Fitting a nanobody to the helical face of a globin

How does a protein grip a surface where charged and nonpolar side chains lie side by side? Covering a nonpolar patch releases water favorably, but covering a charge is costly unless a polar partner takes the water's place. This is the problem posed by a mostly helical site on our target, a globin from Paracoccaceae.

Target sequence: MSRPAEIPPPLHPDQVALIEASFTRVLRHKAALADLVYERYFALDPQARGLFPPDLTVQRAKVMQALTSIVRSLHSDADLSRLAEGLARSHQRFGLTGQQYQHMATAIIGALHDSLGAGLTDETRSSWQAAFDRLLPMVSDAQARLDGAD

Starting nanobody: DVQLVESGGGLVQPGGSLRLSCAASGFIFDESAMGWFRQAPGKEREFIGAITGLFQSRFYAVSEWGRFTISRDNSKNTLYLQMNSLRPEDTAVYYCAASRKFYIGKEEYYDYWGQGTLVTVSS

A model of the two together, with the target as the first chain:
């Protein structure tokens, strides 16, 4: 049984384009986006720090790879769903909650604002929010299926 | 100066194929969304589709057509439109356009335009 009423509609093409343009600027300017993400994430969820090693070099690369994969998948529901399943599987052993995924999304959007300043318009920020609003329920549903499959 | 120059138009028989090119200069090509538009005689200019910059996501105004494919070669600063199974109603002047605003779905979002290339589909 699907949950169609709780998943937002697919992103509008203009939303995808705004997200891609903003992320392209992050990639080109050697922004410390990943550092800003983890600073904001641990401020939102201090107890999450125990899930991470003291040296975050690998985790910084992984969050940038995940963001790149997310952006690359936004135009296709099939690709986005496949990404969500991969995220759920790779984090299954940690037992992450939906709130922890939401804290990471919030941290990412805040870090984008810190990095891009005025270049992150309200419409671009809301487009990123819409992307996570679509992705995160898919991840939670995938994780529930993995947990229920004992 | 920004320049967009379309080429590849001409006369083609119904059912034929044509590949249009758009050579771009004067801006950072792979940061710009690019669009194709056309204007048939006596009609409003209509959106065909667009392609984003680095990630090259493709969007088409009429996806059920399936006959047109937008692509770009960022190393050559060139945008393409592959048109297959052409029909007489595809006769139009075809324009490439570039958006600095990064929006893609409406004519008003495009700041730079080529002069157009005529495609005539006739037996």
């Amino acid at each position: 049984m699907s949950r169609p009423a709780e998943i937002p509609p697919p992103l509008h093409p203009d939303q995808v384009a705004l997200i891609e343009a903003s992320f392209t600027r992050v990639l080109r300017h050697k922004a410390a986006l990943a550092d800003l993400v983890y600073e904001r994430y641990f401020a939102l969820d201090p107890q999450a720090r125990g899930l991470f090693p003291p040296d975050l070099t690998v985790q910084r690369a992984k969050v940038m790879q995940a963001l790149t994969s997310i952006v690359r998948s936004l135009h296709s529901d099939a690709d986005l769903s496949r990404l969500a399943e991969g995220l759920a599987r790779s984090h299954q052993r940690f037992g992450l909650t939906g709130q922890q995924y939401q804290h990471m999304a919030t941290a990412i959007i805040g870090a984008l604002h810190d990095s891009l300043g005025a270049g992150l318009t309200d419409e671009t920020r809301s487009s990123w929010q819409a992307a996570f609003d679509r992705l995160l329920p898919m991840v939670s549903d995938a994780q529930a299926r993995l947990d229920g499959a004992d | 100066d920004v320049q967009l120059v379309e080429s590849g138009g001409g006369l083609v028989q119904p059912g034929g194929s044509l590949r249009l090119s758009c050579a771009a200069s004067g801006f950072i090509f792979d940061e710009s969304a690019m669009g194709w538009f056309r204007q048939a005689p006596g009609k409003e200019r209509e959106f065909i589709g667009a392609i984003t910059g680095l990630f090259q996501s493709r969007f088409y105004a009429v996806s059920e057509w399936g006959r047109f494919t937008i692509s770009r070669d960022n190393s050559k600063n060139t945008l393409y439109l592959q048109m297959n199974s052409l029909r007489p109603e595809d006769t139009a002047v075809y324009y490439c356009a570039a958006s600095r605003k990064f929006y893609i779905g409406k004519e008003e979002y495009y700041d730079y335009w080529g002069q157009g290339t005529l495609v005539t589909v006739s037996s």

All structures and binding effects here are computed, not measured. Numbering is sequential along each chain and follows no antibody scheme.

The binder meets the target with three loops. In CDR1, D30 and E31 form salt bridges with target R28. In CDR2, T52 and S57 hydrogen-bond to target E20, L54 rests on target T24, and F55 and F59 add aromatic packing. CDR3 lies over the target's P13, D14, L18 and A21. Each candidate makes one or two swaps in the best design so far, beginning with this one.

Do R100Y and F102G, both in CDR3, make this binder stickier to the target?

Result: Yes, it is predicted to be far stickier. R100 has no lasting target contact, whereas Y100 makes a backbone hydrogen bond with target R25. F102 lies against target A21, while G102 only grazes target A17, L18 and A21. Binder I104 also gains packing against target D14. Glycine may let the loop settle more comfortably, but the two effects cannot be separated here. Both swaps carry forward.

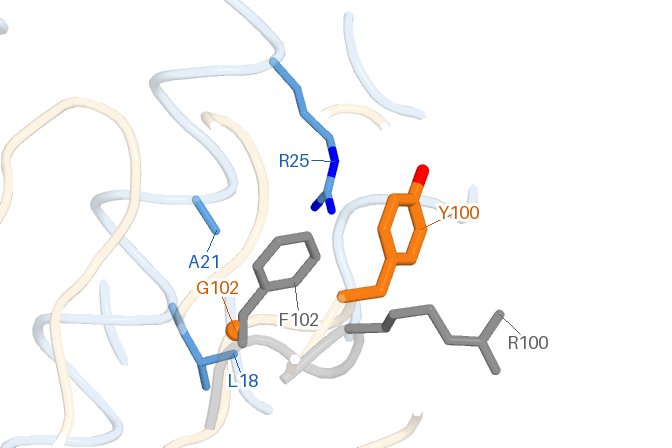
R100Y and F102G beside target L18, A21 and R25, with old side chains in gray, new ones in orange and target residues in blue. Throughout, dashed lines are the polar contacts of just the one model drawn; the description keeps to bonds found in a majority of the models.

Would you expect S57F in CDR2 and Y100F in CDR3 to loosen this binder's hold?

Result: Yes, the predicted hold loosens greatly. The candidate cannot be placed reliably on the target, so its contacts are unknown. Phenylalanine cannot replace the hydroxyl that S57 offers target E20, a plausible cause, though Y100F may contribute. Neither swap is kept.

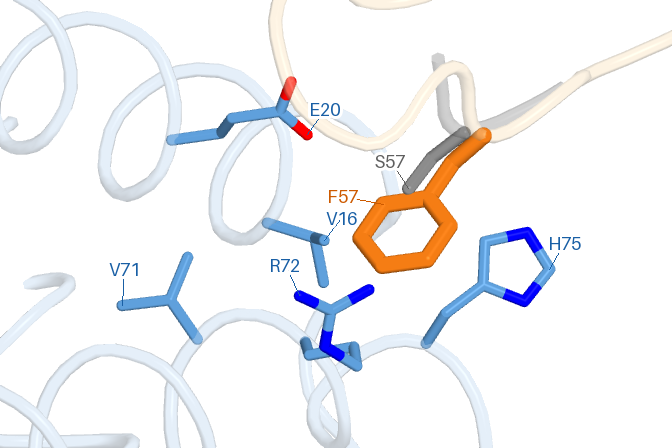
S57F with target V16, E20, V71, R72 and H75.

Is there any binding benefit from G105T in CDR3?

Result: Yes, a predicted benefit. Threonine keeps glycine's backbone hydrogen bond to target D14, adds another hydrogen bond to it, and packs against target H12 and D14. Its short, hydroxyl-bearing side chain suits a nearby carboxylate, which probably outweighs the loss of binder I104's packing on that aspartate. G105T joins the best design so far.

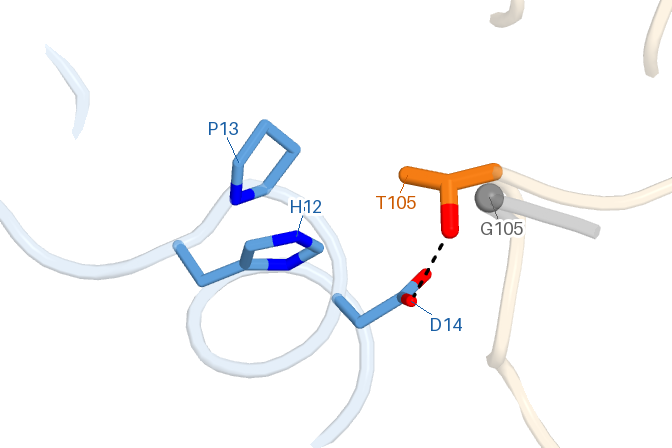
G105T with target H12, P13 and D14.

Does F59L in CDR2 make the binder stickier?

Result: No, it is about equally sticky in the prediction. F59 covers target P13 and V16. Leucine reaches only P13, and binder I104 loses its own contact with that proline. A smaller nonpolar group seems sufficient, but with nothing gained, F59 stays.

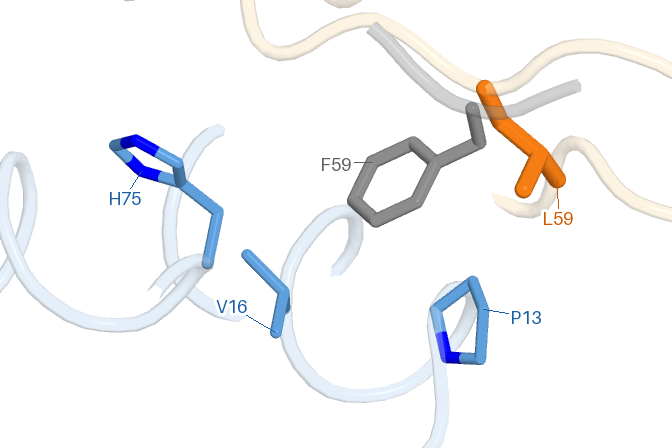
F59L with target P13, V16 and H75.

Would you expect I104N and Y109L, both in CDR3, to loosen the hold?

Result: Yes, the computed hold is far looser, and no trustworthy binding arrangement emerges. Beforehand, I104 sits against target P13 and A17 and makes a backbone hydrogen bond to target D14, which Y109 only brushes. Polar asparagine may suit that nonpolar patch poorly, although Y109L could also disturb the loop. Both are dropped.

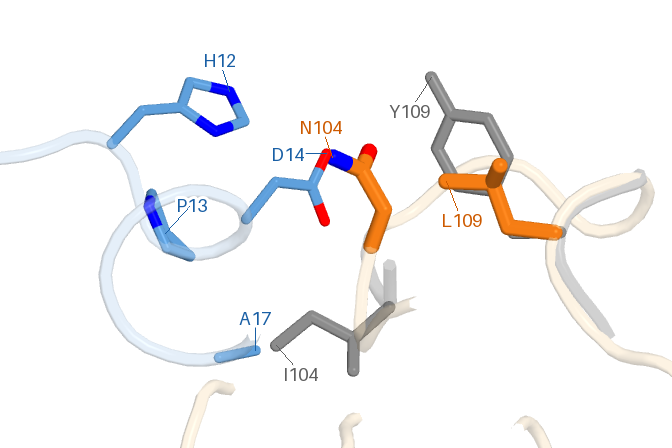
I104N and Y109L, laid onto the earlier design's pose, with target H12, P13, D14 and A17.

Is there any binding benefit from Y100K in CDR3?

Result: No predicted benefit, and no harm. The backbone hydrogen bond with target R25 disappears and lysine finds no stable partner, while binder T105 gains contact with target P13. Neither the tyrosine ring nor that bond appears essential. Y100 remains.

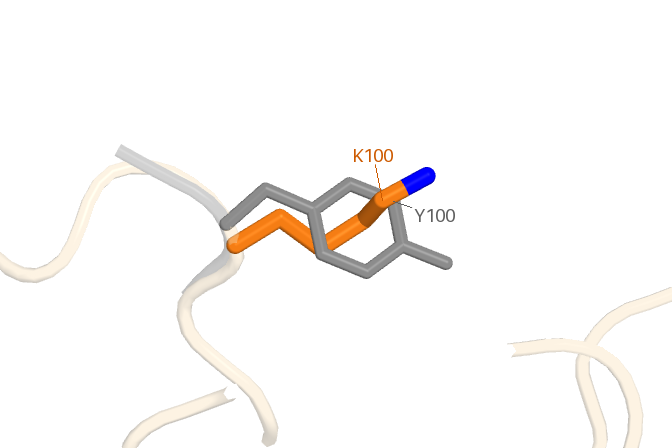
Y100K, with no target residue close enough to be drawn.

Do F55E in CDR2 and I104V in CDR3 make the binder stickier?

Result: No, it is predicted to be far less sticky, with no dependable placement on the target. The F55 ring normally nestles among target E20, F23, V71 and R72. Glutamate would bring a negative charge beside E20 and against nonpolar side chains, a likely penalty, though shortening binder I104 may cost packing too. Neither is kept.

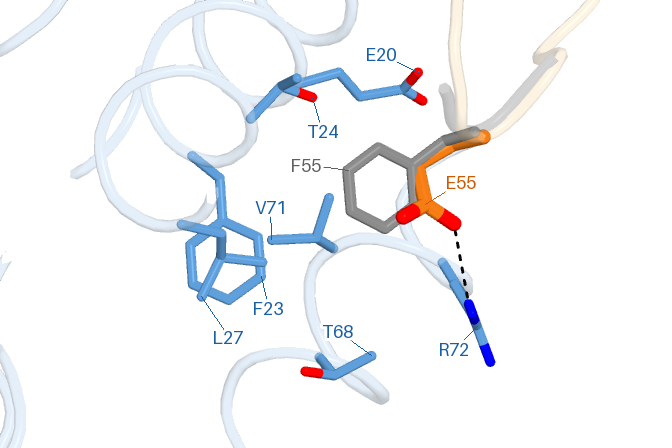
F55E with target residues including E20, F23, V71 and R72.

Would you expect Y109H in CDR3 to loosen the hold?

Result: No, the modelled hold is about unchanged. Histidine gives up tyrosine's glancing contact with target D14, and binder Y100 loses its backbone bond with target R25. Both interactions seem to matter little. Y109 stays.

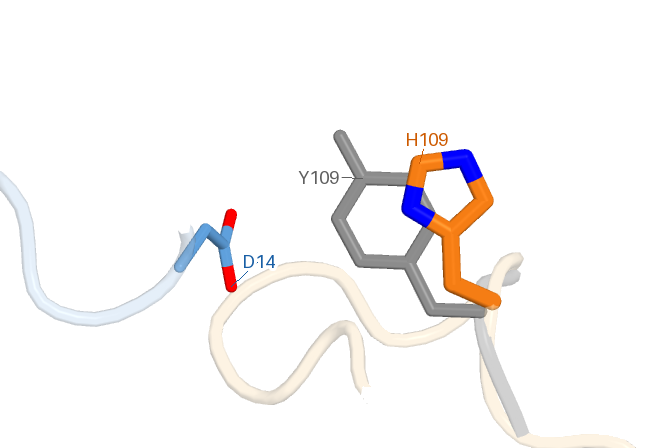
Y109H with target D14.

Is there any binding benefit from F55S in CDR2 with I104M in CDR3?

Result: None. The pair is a large predicted liability. Methionine preserves isoleucine's contacts. Serine hydrogen-bonds to target E20 and still touches target R72, but abandons target F23 and V71. Binder S57 loses its bond to target E20, F59 leaves target V16, and L54 trades packing on target T24 for a backbone bond to E20. Binder E31 gains contact with target T24 and R25. The new contacts apparently cannot repay the lost ones, though neither swap is isolated. Both are discarded.

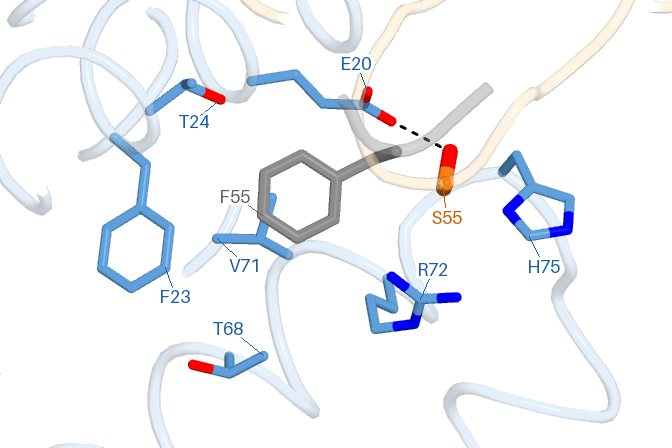
F55S with target residues including E20, F23, V71 and R72.

Do F55Y in CDR2 and T105K in CDR3 make the binder stickier?

Result: No, it is computed to be less sticky. Tyrosine keeps target E20, V71 and R72 but loses F23. Lysine adds packing on target P13 but retains only the backbone one of threonine's bonds to target D14. Either loss could explain the decline, which comes despite binder E31 gaining a backbone bond with target R25 and binder I104 packing against D14. F55 and T105 stay.

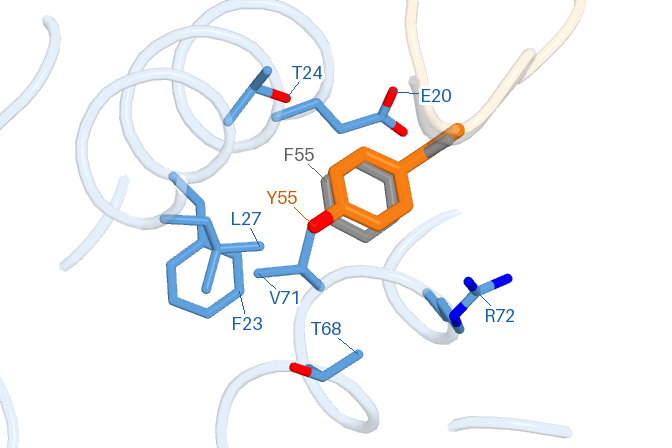
F55Y with target residues including E20, F23, V71 and R72.

Would you expect F55G and F59I, both in CDR2, to loosen the hold?

Result: Yes, the predicted hold loosens greatly. The binder adopts a different pose, and neither new residue keeps a regular target contact. Removing both rings, one beside target F23 and V71 and the other over target P13 and V16, probably strips away packing that positions CDR2. The pair is dropped.

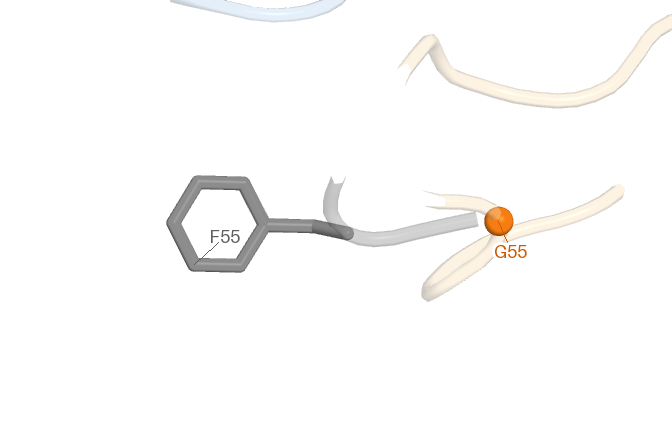
F55G, with the old binder laid onto the new pose and no target residue close enough to be drawn.

Is there any binding benefit from E31N in CDR1?

Result: None. It is a predicted liability. E31 both lies against target R28 and forms a salt bridge with it, whereas the shorter, neutral asparagine merely skims target T24. Binder D30 also loses its bridge to R28, and Y100 its bond with target R25. Glutamate's charge and reach may hold this arrangement together, and E31 is retained.

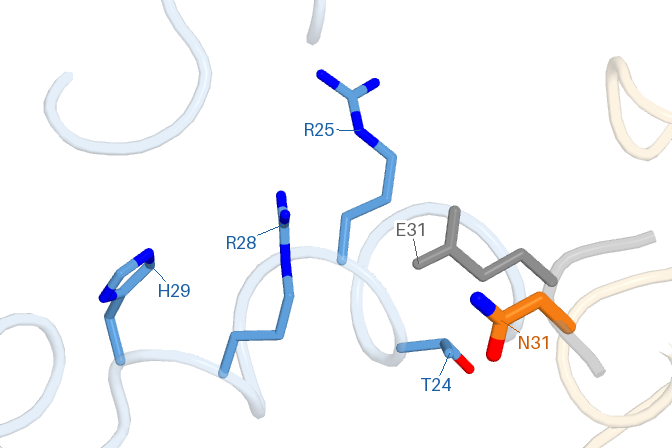
E31N with target T24, R25, R28 and H29.

Do D30S in CDR1 and Y109P in CDR3 make the binder stickier?

Result: No, less sticky by prediction. Serine loses the salt bridge to target R28, and proline loses the faint touch on target D14. Binder Y100's bond with target R25 also goes, although binder E31 and I104 gain packing on target T24 and D14, respectively. The missing charge is a reasonable explanation, but proline could also strain CDR3. Neither is kept.

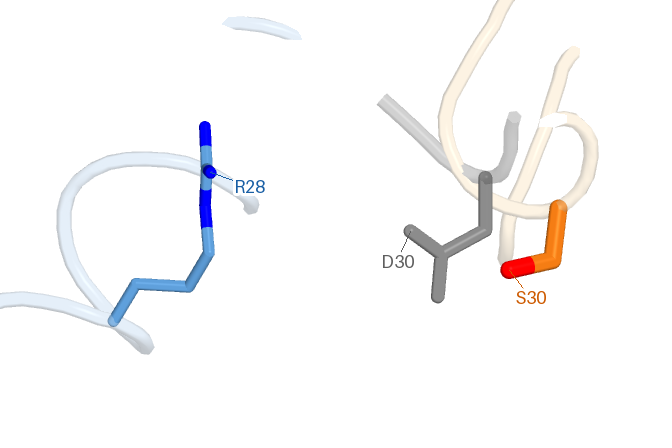
D30S with target R28.

Would you expect F55Q in CDR2 and Y100I in CDR3 to loosen the hold?

Result: Yes, the modelled hold is far looser. Isoleucine keeps the backbone bond with target R25. Glutamine touches target E20 and V71 and hydrogen-bonds to target R72, but misses target F23. Since position 100 tolerates lysine, suspicion falls mainly on replacing the F55 ring with a flexible, polar chain. Both swaps are dropped.

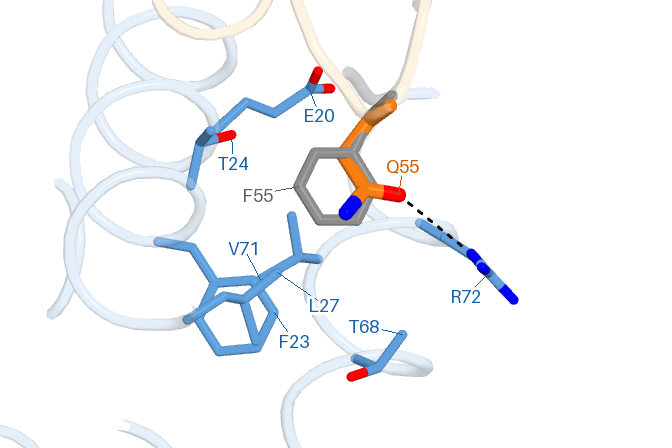
F55Q with target residues including E20, F23, V71 and R72.

Is there any binding benefit from pairing F59L in CDR2 with Y100H in CDR3?

Result: No benefit and no harm are predicted. Leucine again keeps target P13 and loses V16, while histidine preserves the backbone bond with target R25. Both positions appear accommodating, and the best design so far stands.

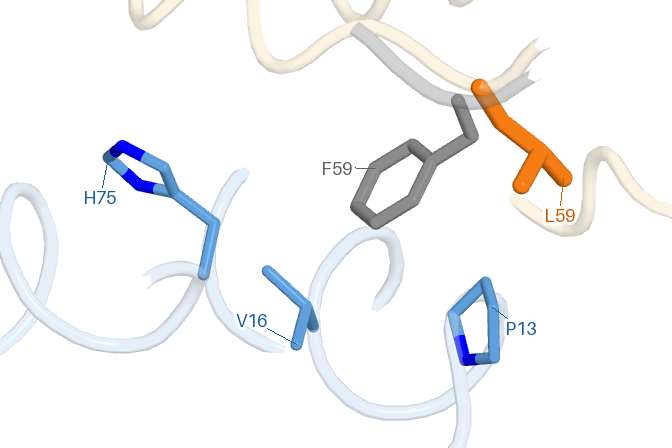
F59L with target P13, V16 and H75.

Do Y100L and Y103L, both in CDR3, make the binder stickier?

Result: No, it is modelled as about equally sticky. L100 maintains the backbone bond with target R25, and L103 lies against target D14 and L18 as tyrosine does. These contacts seem not to require aromatic rings. Both tyrosines stay.

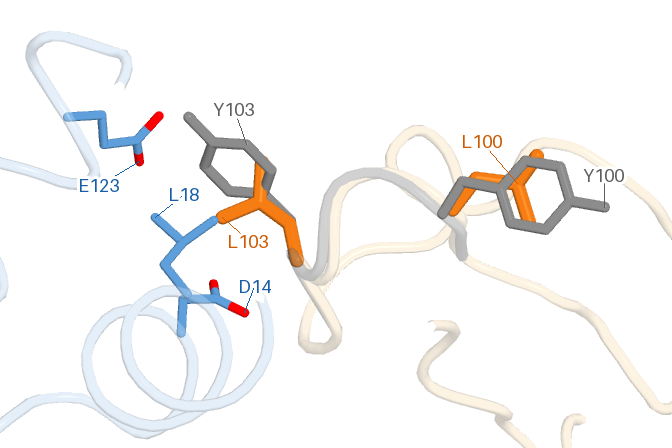
Y103L and Y100L with target D14, L18 and E123.

Would you expect I28D in CDR1 to loosen the hold?

Result: No, the predicted hold is about unchanged. Binder I28 only grazes target R28, and aspartate makes no lasting contact despite its complementary charge. It is presumably not positioned to form a salt bridge. The swap is not kept.

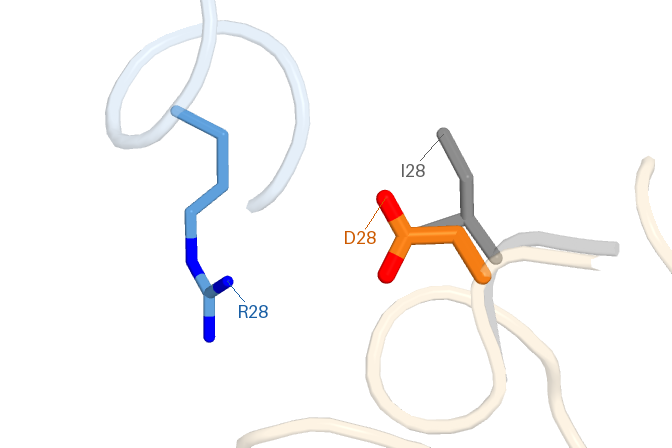
Binder swap I28D with target R28.

The best design overall carries R100Y, F102G and G105T. It is predicted to bind far better than the starting nanobody, and its interface is modelled with confidence.

Final sequence: DVQLVESGGGLVQPGGSLRLSCAASGFIFDESAMGWFRQAPGKEREFIGAITGLFQSRFYAVSEWGRFTISRDNSKNTLYLQMNSLRPEDTAVYYCAASYKGYITKEEYYDYWGQGTLVTVSS

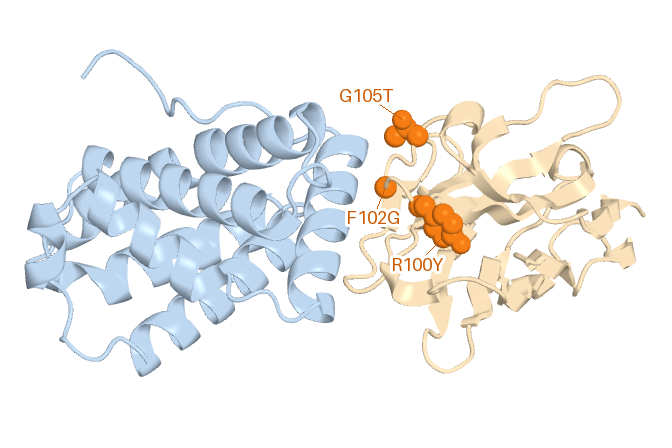
The whole final complex, with the target pale blue, the binder pale orange and side chains that differ from the start as orange spheres.

What, then, does this target want? In CDR2, the predictions favor phenylalanine at binder position 55, against target E20, F23, V71 and R72. Every candidate replacing it fares worse, the tyrosine one least so, although each also carries a second swap. They favor keeping the small hydroxyl residues T52 and S57 beside target E20, though T52 is never varied, and keeping the acidic D30 and E31 of CDR1 facing target R28.

In CDR3, the predictions favor threonine at 105 to hydrogen-bond with target D14, a nonpolar residue such as isoleucine at 104 over target P13 and A17, and glycine at 102, whose gain is seen only together with R100Y. Position 100 accepts varied side chains, and leucine serves about as well as a ring at 59 and 103. The changes to avoid appear to be a polar or tiny residue at 55, bulk at 57, a polar residue at 104, and loss of the negative charges facing target R28.